# Substitutions in an antibody Fv against an Oxalobacter NlpC/P60 protein

The target is an NlpC/P60 domain-containing protein from Oxalobacter: MTPAQITEYIGMPWVSGEWDCWAFFRHCQATYYGRDVPAVDVDALDLRQVITTMETHDERSNWFEVTDPKDGDAVLMQRNRYPSHIGMWVNVDGGKVLHCAQGMGVVCQTRQALALDGWGLMTFWHHR

The starting Fv, numbered sequentially along each chain, is: VH: QVQLQQSGPELVRPGASVKMSCKASGYDFTKHIMHWVKQRPGQALEWIGMILPATGKTTLNQKFRGKATLNVDKSSNTAYMQLSSLTSEDSAVYYCARRVLGFKYWGQGTTLTVSS VL: DIQMTQSPASLSASVGETVTITCRASENVNNLLTWYQQKQGKSPQLLVYNANSLAEGVPSRFSGSGSGTQFSLKINSLQPEDFGGYFCQHLIRYPFTFGGGTKLEVK

The predicted pose of the binder on its target:
Amino acid sequence: MTPAQITEYIGMPWVSGEWDCWAFFRHCQATYYGRDVPAVDVDALDLRQVITTMETHDERSNWFEVTDPKDGDAVLMQRNRYPSHIGMWVNVDGGKVLHCAQGMGVVCQTRQALALDGWGLMTFWHHR
Amino acid sequence: QVQLQQSGPELVRPGASVKMSCKASGYDFTKHIMHWVKQRPGQALEWIGMILPATGKTTLNQKFRGKATLNVDKSSNTAYMQLSSLTSEDSAVYYCARRVLGFKYWGQGTTLTVSS
Amino acid sequence: DIQMTQSPASLSASVGETVTITCRASENVNNLLTWYQQKQGKSPQLLVYNANSLAEGVPSRFSGSGSGTQFSLKINSLQPEDFGGYFCQHLIRYPFTFGGGTKLEVK
Repeated sequence: MTPAQITEYIGMPWVSGEWDCWAFFRHCQATYYGRDVPAVDVDALDLRQVITTMETHDERSNWFEVTDPKDGDAVLMQRNRYPSHIGMWVNVDGGKVLHCAQGMGVVCQTRQALALDGWGLMTFWHHR
Repeated sequence: QVQLQQSGPELVRPGASVKMSCKASGYDFTKHIMHWVKQRPGQALEWIGMILPATGKTTLNQKFRGKATLNVDKSSNTAYMQLSSLTSEDSAVYYCARRVLGFKYWGQGTTLTVSS
Repeated sequence: DIQMTQSPASLSASVGETVTITCRASENVNNLLTWYQQKQGKSPQLLVYNANSLAEGVPSRFSGSGSGTQFSLKINSLQPEDFGGYFCQHLIRYPFTFGGGTKLEVK
């Protein structure tokens, strides 16, 4: 995504089940990368359940973990033992994470800012 | 060249509904948010809401819930706004607009007059 | 909702003068404050985005400043084409609210 496209989404509110972190990630993948990431039949407020469901889904084989994220890569984030948030890596100012967070809406943050918010544990996933 | 071409002026009676259009050209309509803005003389401009053309998802300013309905036709690159239960307070110029950092692209405006 | 308070509502000035228009947000909007010019009967035109960045084609006599809740638009050495309406708007979150506007008239 370009900086101009990212800016269009800044300020959109987080809405449970409609425009949460998973729904926003899916929207960006479909619209800008041509990837049809499936919706899942679990409570989208609980990303742990979404990720657990996805681990047995056919889509899982399309993603593999990387150490050096690229534009459009998935960013799984956790505060505790389990991933509970998802964003997307974007090539802005040396790399930022575009995500939709409860209480903040759509934001684009550095790894450092996310770490200060308690999201210091991240894994990066590239689409085949 | 990005262009937003709006439908012509409307003169309607109180209680009616009106549907106005905004035809986009010069860019990929499905990859950009379309916004709508109301302007009355002597009052601040008001953001009505937005639509994502790719999915049809809308978000409205709470002031316009039940008043405005936003739609798109992707095949014609056209956004629509319908205003219902019209009163004299709905008489205004209505703009469609695109955000590129600020709101850079604006339609020419559609003038709505609600008159007995 | 974030309230935008713009002042003055009306301003008279002569060609060649320097004027300043202010905009206050009721909450922190970071640097996500925009300025528009609007001529009578025309669509708004973007002047400044991100508080202090000039839009393409905007003369350097225009400048924006401020952050957080207090913002200014300054027009150095007014030209005849600068008379008209001016509005601020924040872009930090929905709804994107506007200032009440400033009518800049020739003295």

All structures and changes in binding described here are computed predictions, not measurements.

1. Heavy R98I, in CDR-H3, leaves predicted affinity about where it was. The arginine only grazes target E8, and isoleucine does the same, so the positive charge seems to earn little despite the nearby acid. Heavy K31 picks up packing against target Y32, to no evident benefit. The starting sequence remains the working design.

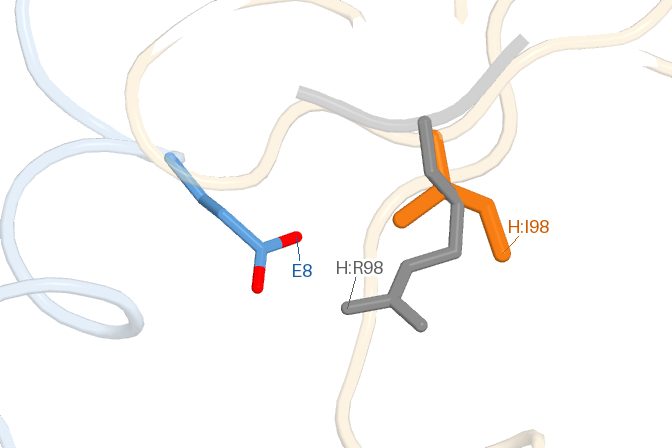
Heavy R98I beside target E8, with the old side chain gray, the new one orange and the target blue. The close-ups each come from a single predicted structure, whose polar contacts are dashed; the text counts only contacts that most of the models share.

2. Light L32I, in CDR-L1, makes no real difference to predicted affinity. Leucine brushes target I10, whereas its β-branched isomer has no lasting contact with the target, suggesting that this touch is dispensable. Heavy K31 again settles against target Y32.

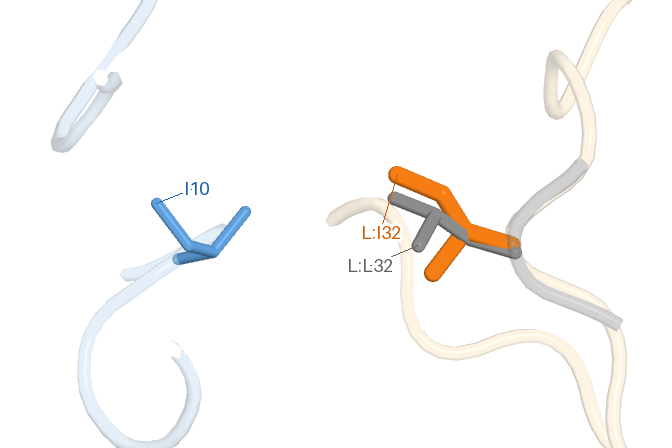
Light L32I with target I10.

3. With light L32K, predicted affinity also holds level. Lysine lets go of target I10, while heavy K31 gains packing on target Y32 and a hydrogen bond to the backbone of target T31. A position that accepts both a hydrophobic and a charged replacement is probably peripheral. Neither is kept.

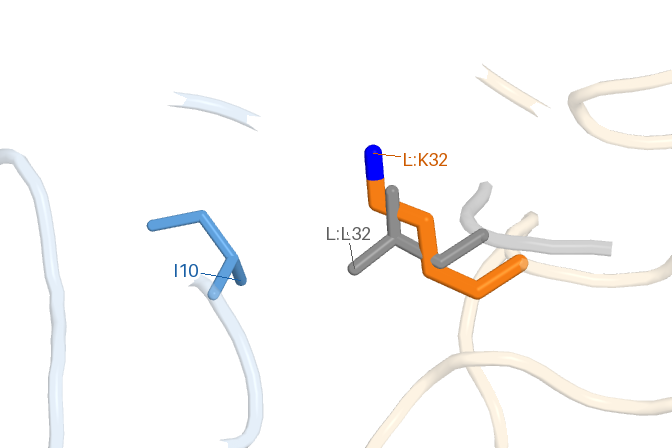
Light L32K with target I10.

4. Predicted affinity falls with heavy L52F, in CDR-H2. Leucine lies against three target rings, Y9, W19 and H27. Phenylalanine retains only H27, and the backbone hydrogen bond between heavy K31 and target Y32 disappears. The larger, rigid side chain may fit poorly enough to disturb the neighbouring loop, and leucine stays.

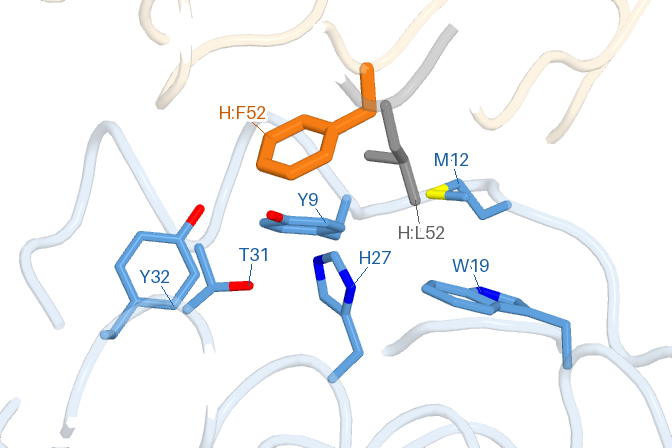
Heavy L52F among target Y9, M12, W19, H27, T31 and Y32.

5. Heavy L52K makes predicted affinity fall steeply. The variant has no reliably modelled pose, so its contacts cannot be read. A likely cause is the cost of burying a charge against the aromatic patch that leucine covers.

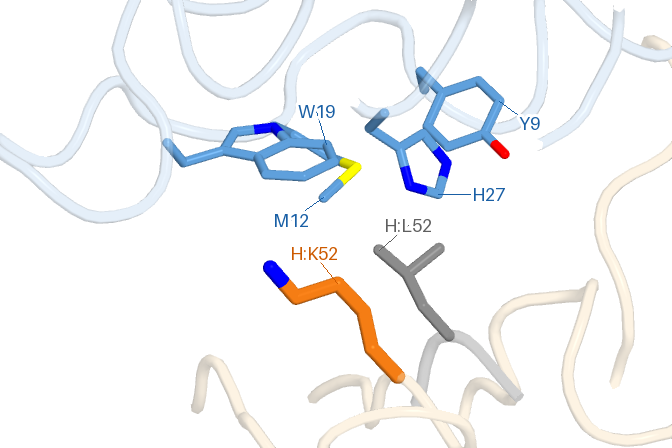
Heavy L52K with target Y9, M12, W19 and H27.

6. For light F96A, in CDR-L3, predicted affinity falls. Phenylalanine only skims target I10 and alanine makes no stable contact, so little is lost directly. However, light Y94 loses its main-chain hydrogen bond with target G11 and its packing on target P13, which suggests that the F96 ring braces the loop. A new contact between heavy L52 and target M12 does not compensate, and the variant is dropped.

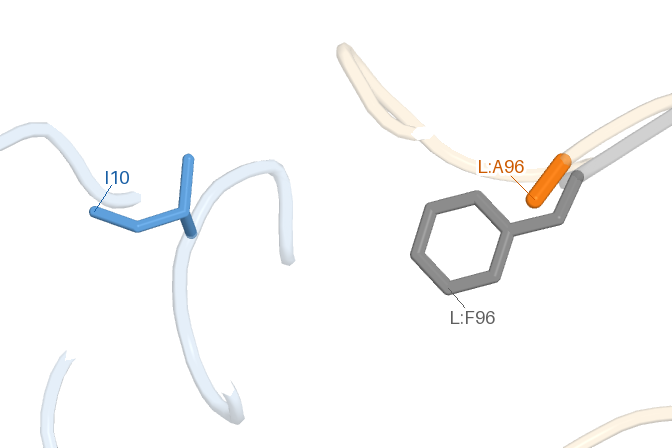
Light F96A with target I10.

7. Heavy T55A, in CDR-H2, leaves predicted affinity essentially unchanged. Threonine just reaches target H27, and alanine has no steady partner. Neither the hydroxyl nor that marginal contact appears to matter much.

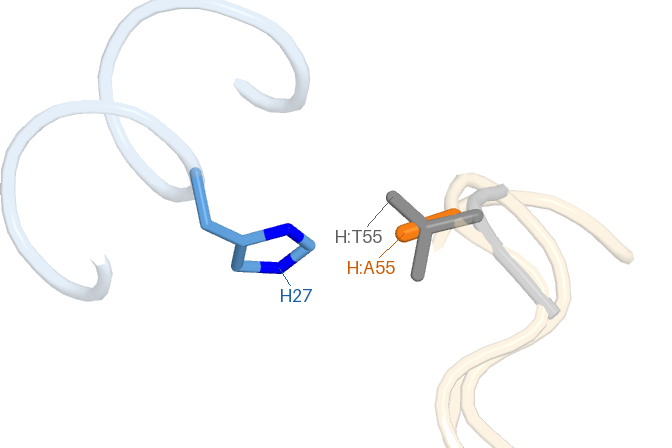
Heavy T55A with target H27.

8. Predicted affinity is likewise flat with heavy T55W. The indole spreads across target W19, A23, R26 and H27, far more surface than threonine reaches. The contacts do not explain why this brings no gain, a reminder that a larger footprint need not mean tighter predicted binding. The working design keeps threonine.

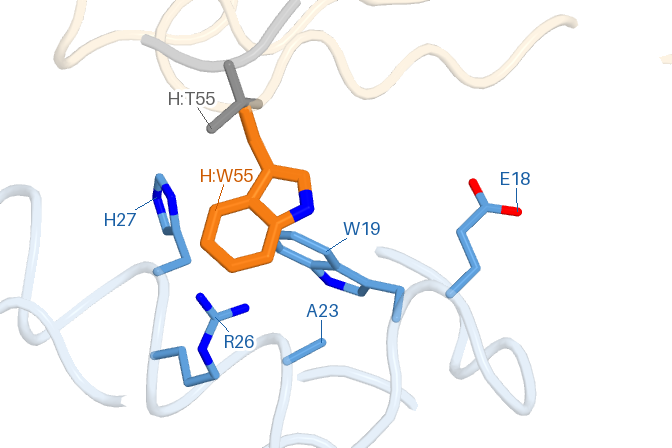
Heavy T55W with target E18, W19, A23, R26 and H27.

9. Light R93I, in CDR-L3, has little effect on predicted affinity. Arginine rests on target G11, and isoleucine preserves that contact while adding target P13. Elsewhere, heavy K31 meets target Y32 and heavy R98 forms a salt bridge with target E8. The charge at light 93 seems unnecessary, but the substitution offers no net advantage and is not carried forward.

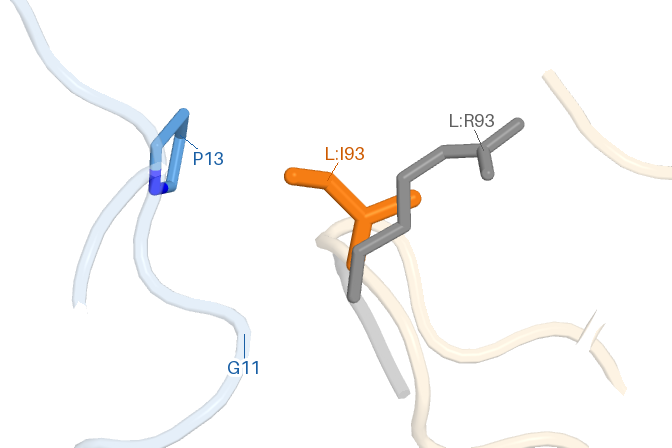
Light R93I with target G11 and P13.

10. With heavy I33L, in CDR-H1, predicted affinity stays about the same. Both isomers lie against target E8 and make a backbone hydrogen bond to it. Leucine gives up packing on target Y9, as does heavy L52, so the Y9 contacts look expendable while the hold on E8 survives. Isoleucine is retained.

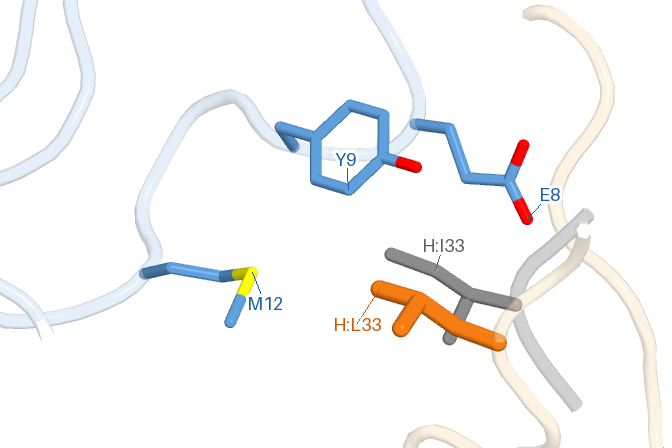
Heavy I33L with target E8, Y9 and M12.

11. Heavy L52N brings a large fall in predicted affinity. No dependable pose emerges to show what becomes of leucine's contacts with target Y9, W19 and H27. Asparagine is close to leucine in size but polar. Taken with the phenylalanine and lysine variants, this suggests that the site needs both a nonpolar side chain and a modest volume.

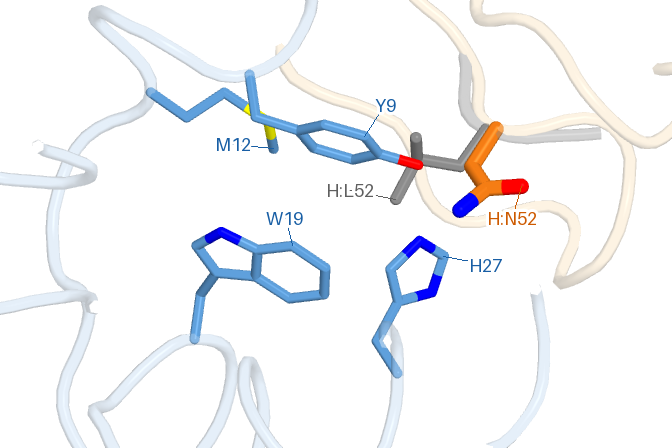
Heavy L52N laid onto the working design's pose, with target Y9, M12, W19 and H27.

12. Predicted affinity rises with heavy K31L, in CDR-H1. Lysine sits against target T31 and makes a backbone hydrogen bond to target Y32, whereas leucine only lightly touches target E8, T31 and Y32. Heavy L52 also loses its packing on target Y9 and W19. The contacts therefore do not account for the gain, although an uncharged side chain may be cheaper to desolvate beside this helix. This variant becomes the working design.

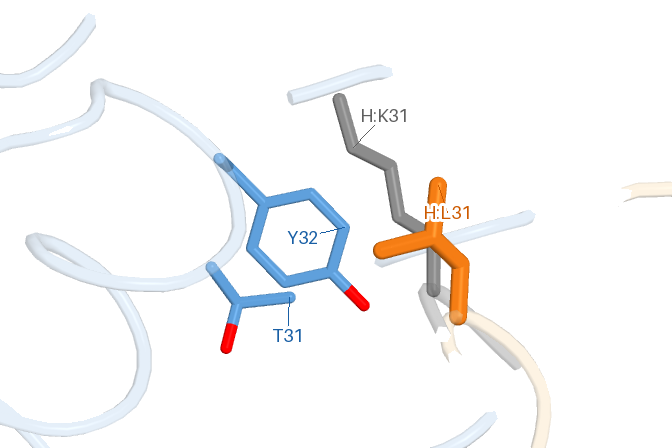
Heavy K31L with target T31 and Y32.

13. On that background, light Y94F, in CDR-L3, causes predicted affinity to fall sharply. Phenylalanine keeps tyrosine's main-chain hydrogen bond with target G11 and its packing along target G11, M12 and P13. Heavy L31 even gains a backbone hydrogen bond to target Y32, and heavy L52 recovers target Y9 and W19. The only chemical change is the missing hydroxyl, which seems to matter for a reason the contacts do not reveal. Tyrosine stays.

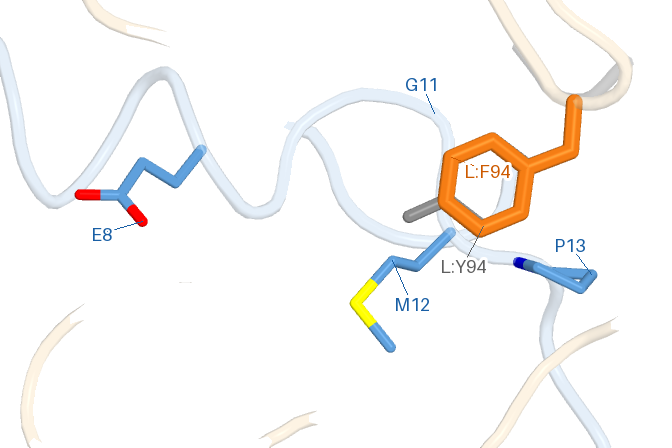
Light Y94F with target E8, G11, M12 and P13.

14. With light R93G, predicted affinity falls a long way. Arginine lies against target G11, but the glycine variant cannot be placed on the target with confidence. Since isoleucine is tolerated here in the starting design, lost charge is an unlikely explanation. More plausibly, removing the side chain costs packing and loosens the backbone next to light Y94. The substitution is set aside.

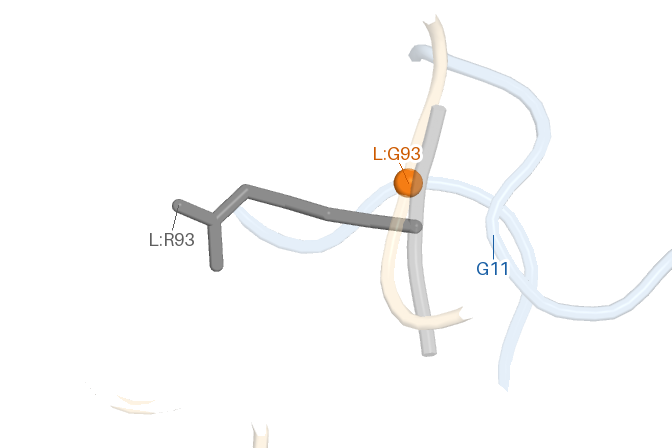
Light R93G with target G11.

15. Heavy L101F, in CDR-H3, gives a rise in predicted affinity. Leucine contacts only target T7, while phenylalanine also covers target P3 and A4, about a turn earlier on the same helix. These small side chains probably offer a shallow, largely nonpolar surface that suits a flat ring. The substitution joins the working design.

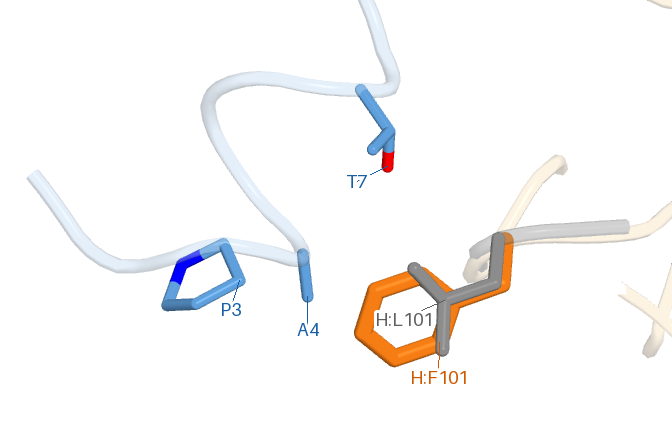
Heavy L101F with target P3, A4 and T7.

The best design overall is heavy K31L + heavy L101F, with a confidently modelled interface and predicted affinity far above that of the start.

Its sequence is: VH: QVQLQQSGPELVRPGASVKMSCKASGYDFTLHIMHWVKQRPGQALEWIGMILPATGKTTLNQKFRGKATLNVDKSSNTAYMQLSSLTSEDSAVYYCARRVFGFKYWGQGTTLTVSS VL: DIQMTQSPASLSASVGETVTITCRASENVNNLLTWYQQKQGKSPQLLVYNANSLAEGVPSRFSGSGSGTQFSLKINSLQPEDFGGYFCQHLIRYPFTFGGGTKLEVK

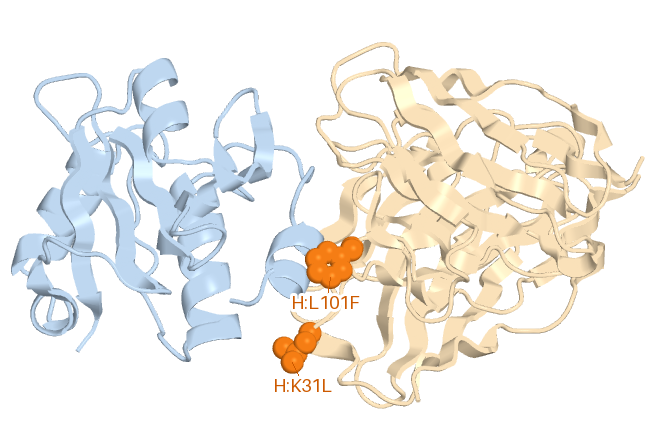
The whole final complex, with the target pale blue, the binder pale orange and the side chains changed by heavy K31L + heavy L101F as orange spheres.

The predictions favor a binder that grips the target's N-terminal helix and the loop after it. Heavy H32 and the backbone of heavy I33 hydrogen-bond to target E8, heavy R99 bonds to the backbone of target T7 and I10, and an aromatic ring at heavy 101 covers target P3, A4 and T7. Light Y94 runs along target G11 to P13, with heavy M50 on target M12 and heavy T59 on target P13. Heavy K57 forms a salt bridge with target E18 and lies against target M12 and W19. Heavy H32, M50, K57, T59 and R99 are never varied, so their importance is inferred from the modelled contacts alone.

Among the side chains tried, the predictions prefer leucine at heavy 31 and 52, phenylalanine at heavy 101 and light 96, and tyrosine at light 94. They disfavor a bulky aromatic, charged or polar residue at heavy 52, glycine at light 93, and removal of either the light Y94 hydroxyl or the light F96 ring. Heavy 33, 55 and 98 and light 32 tolerate the replacements tested, as light 93 does isoleucine, but none of these raises predicted affinity, even where contacts are added.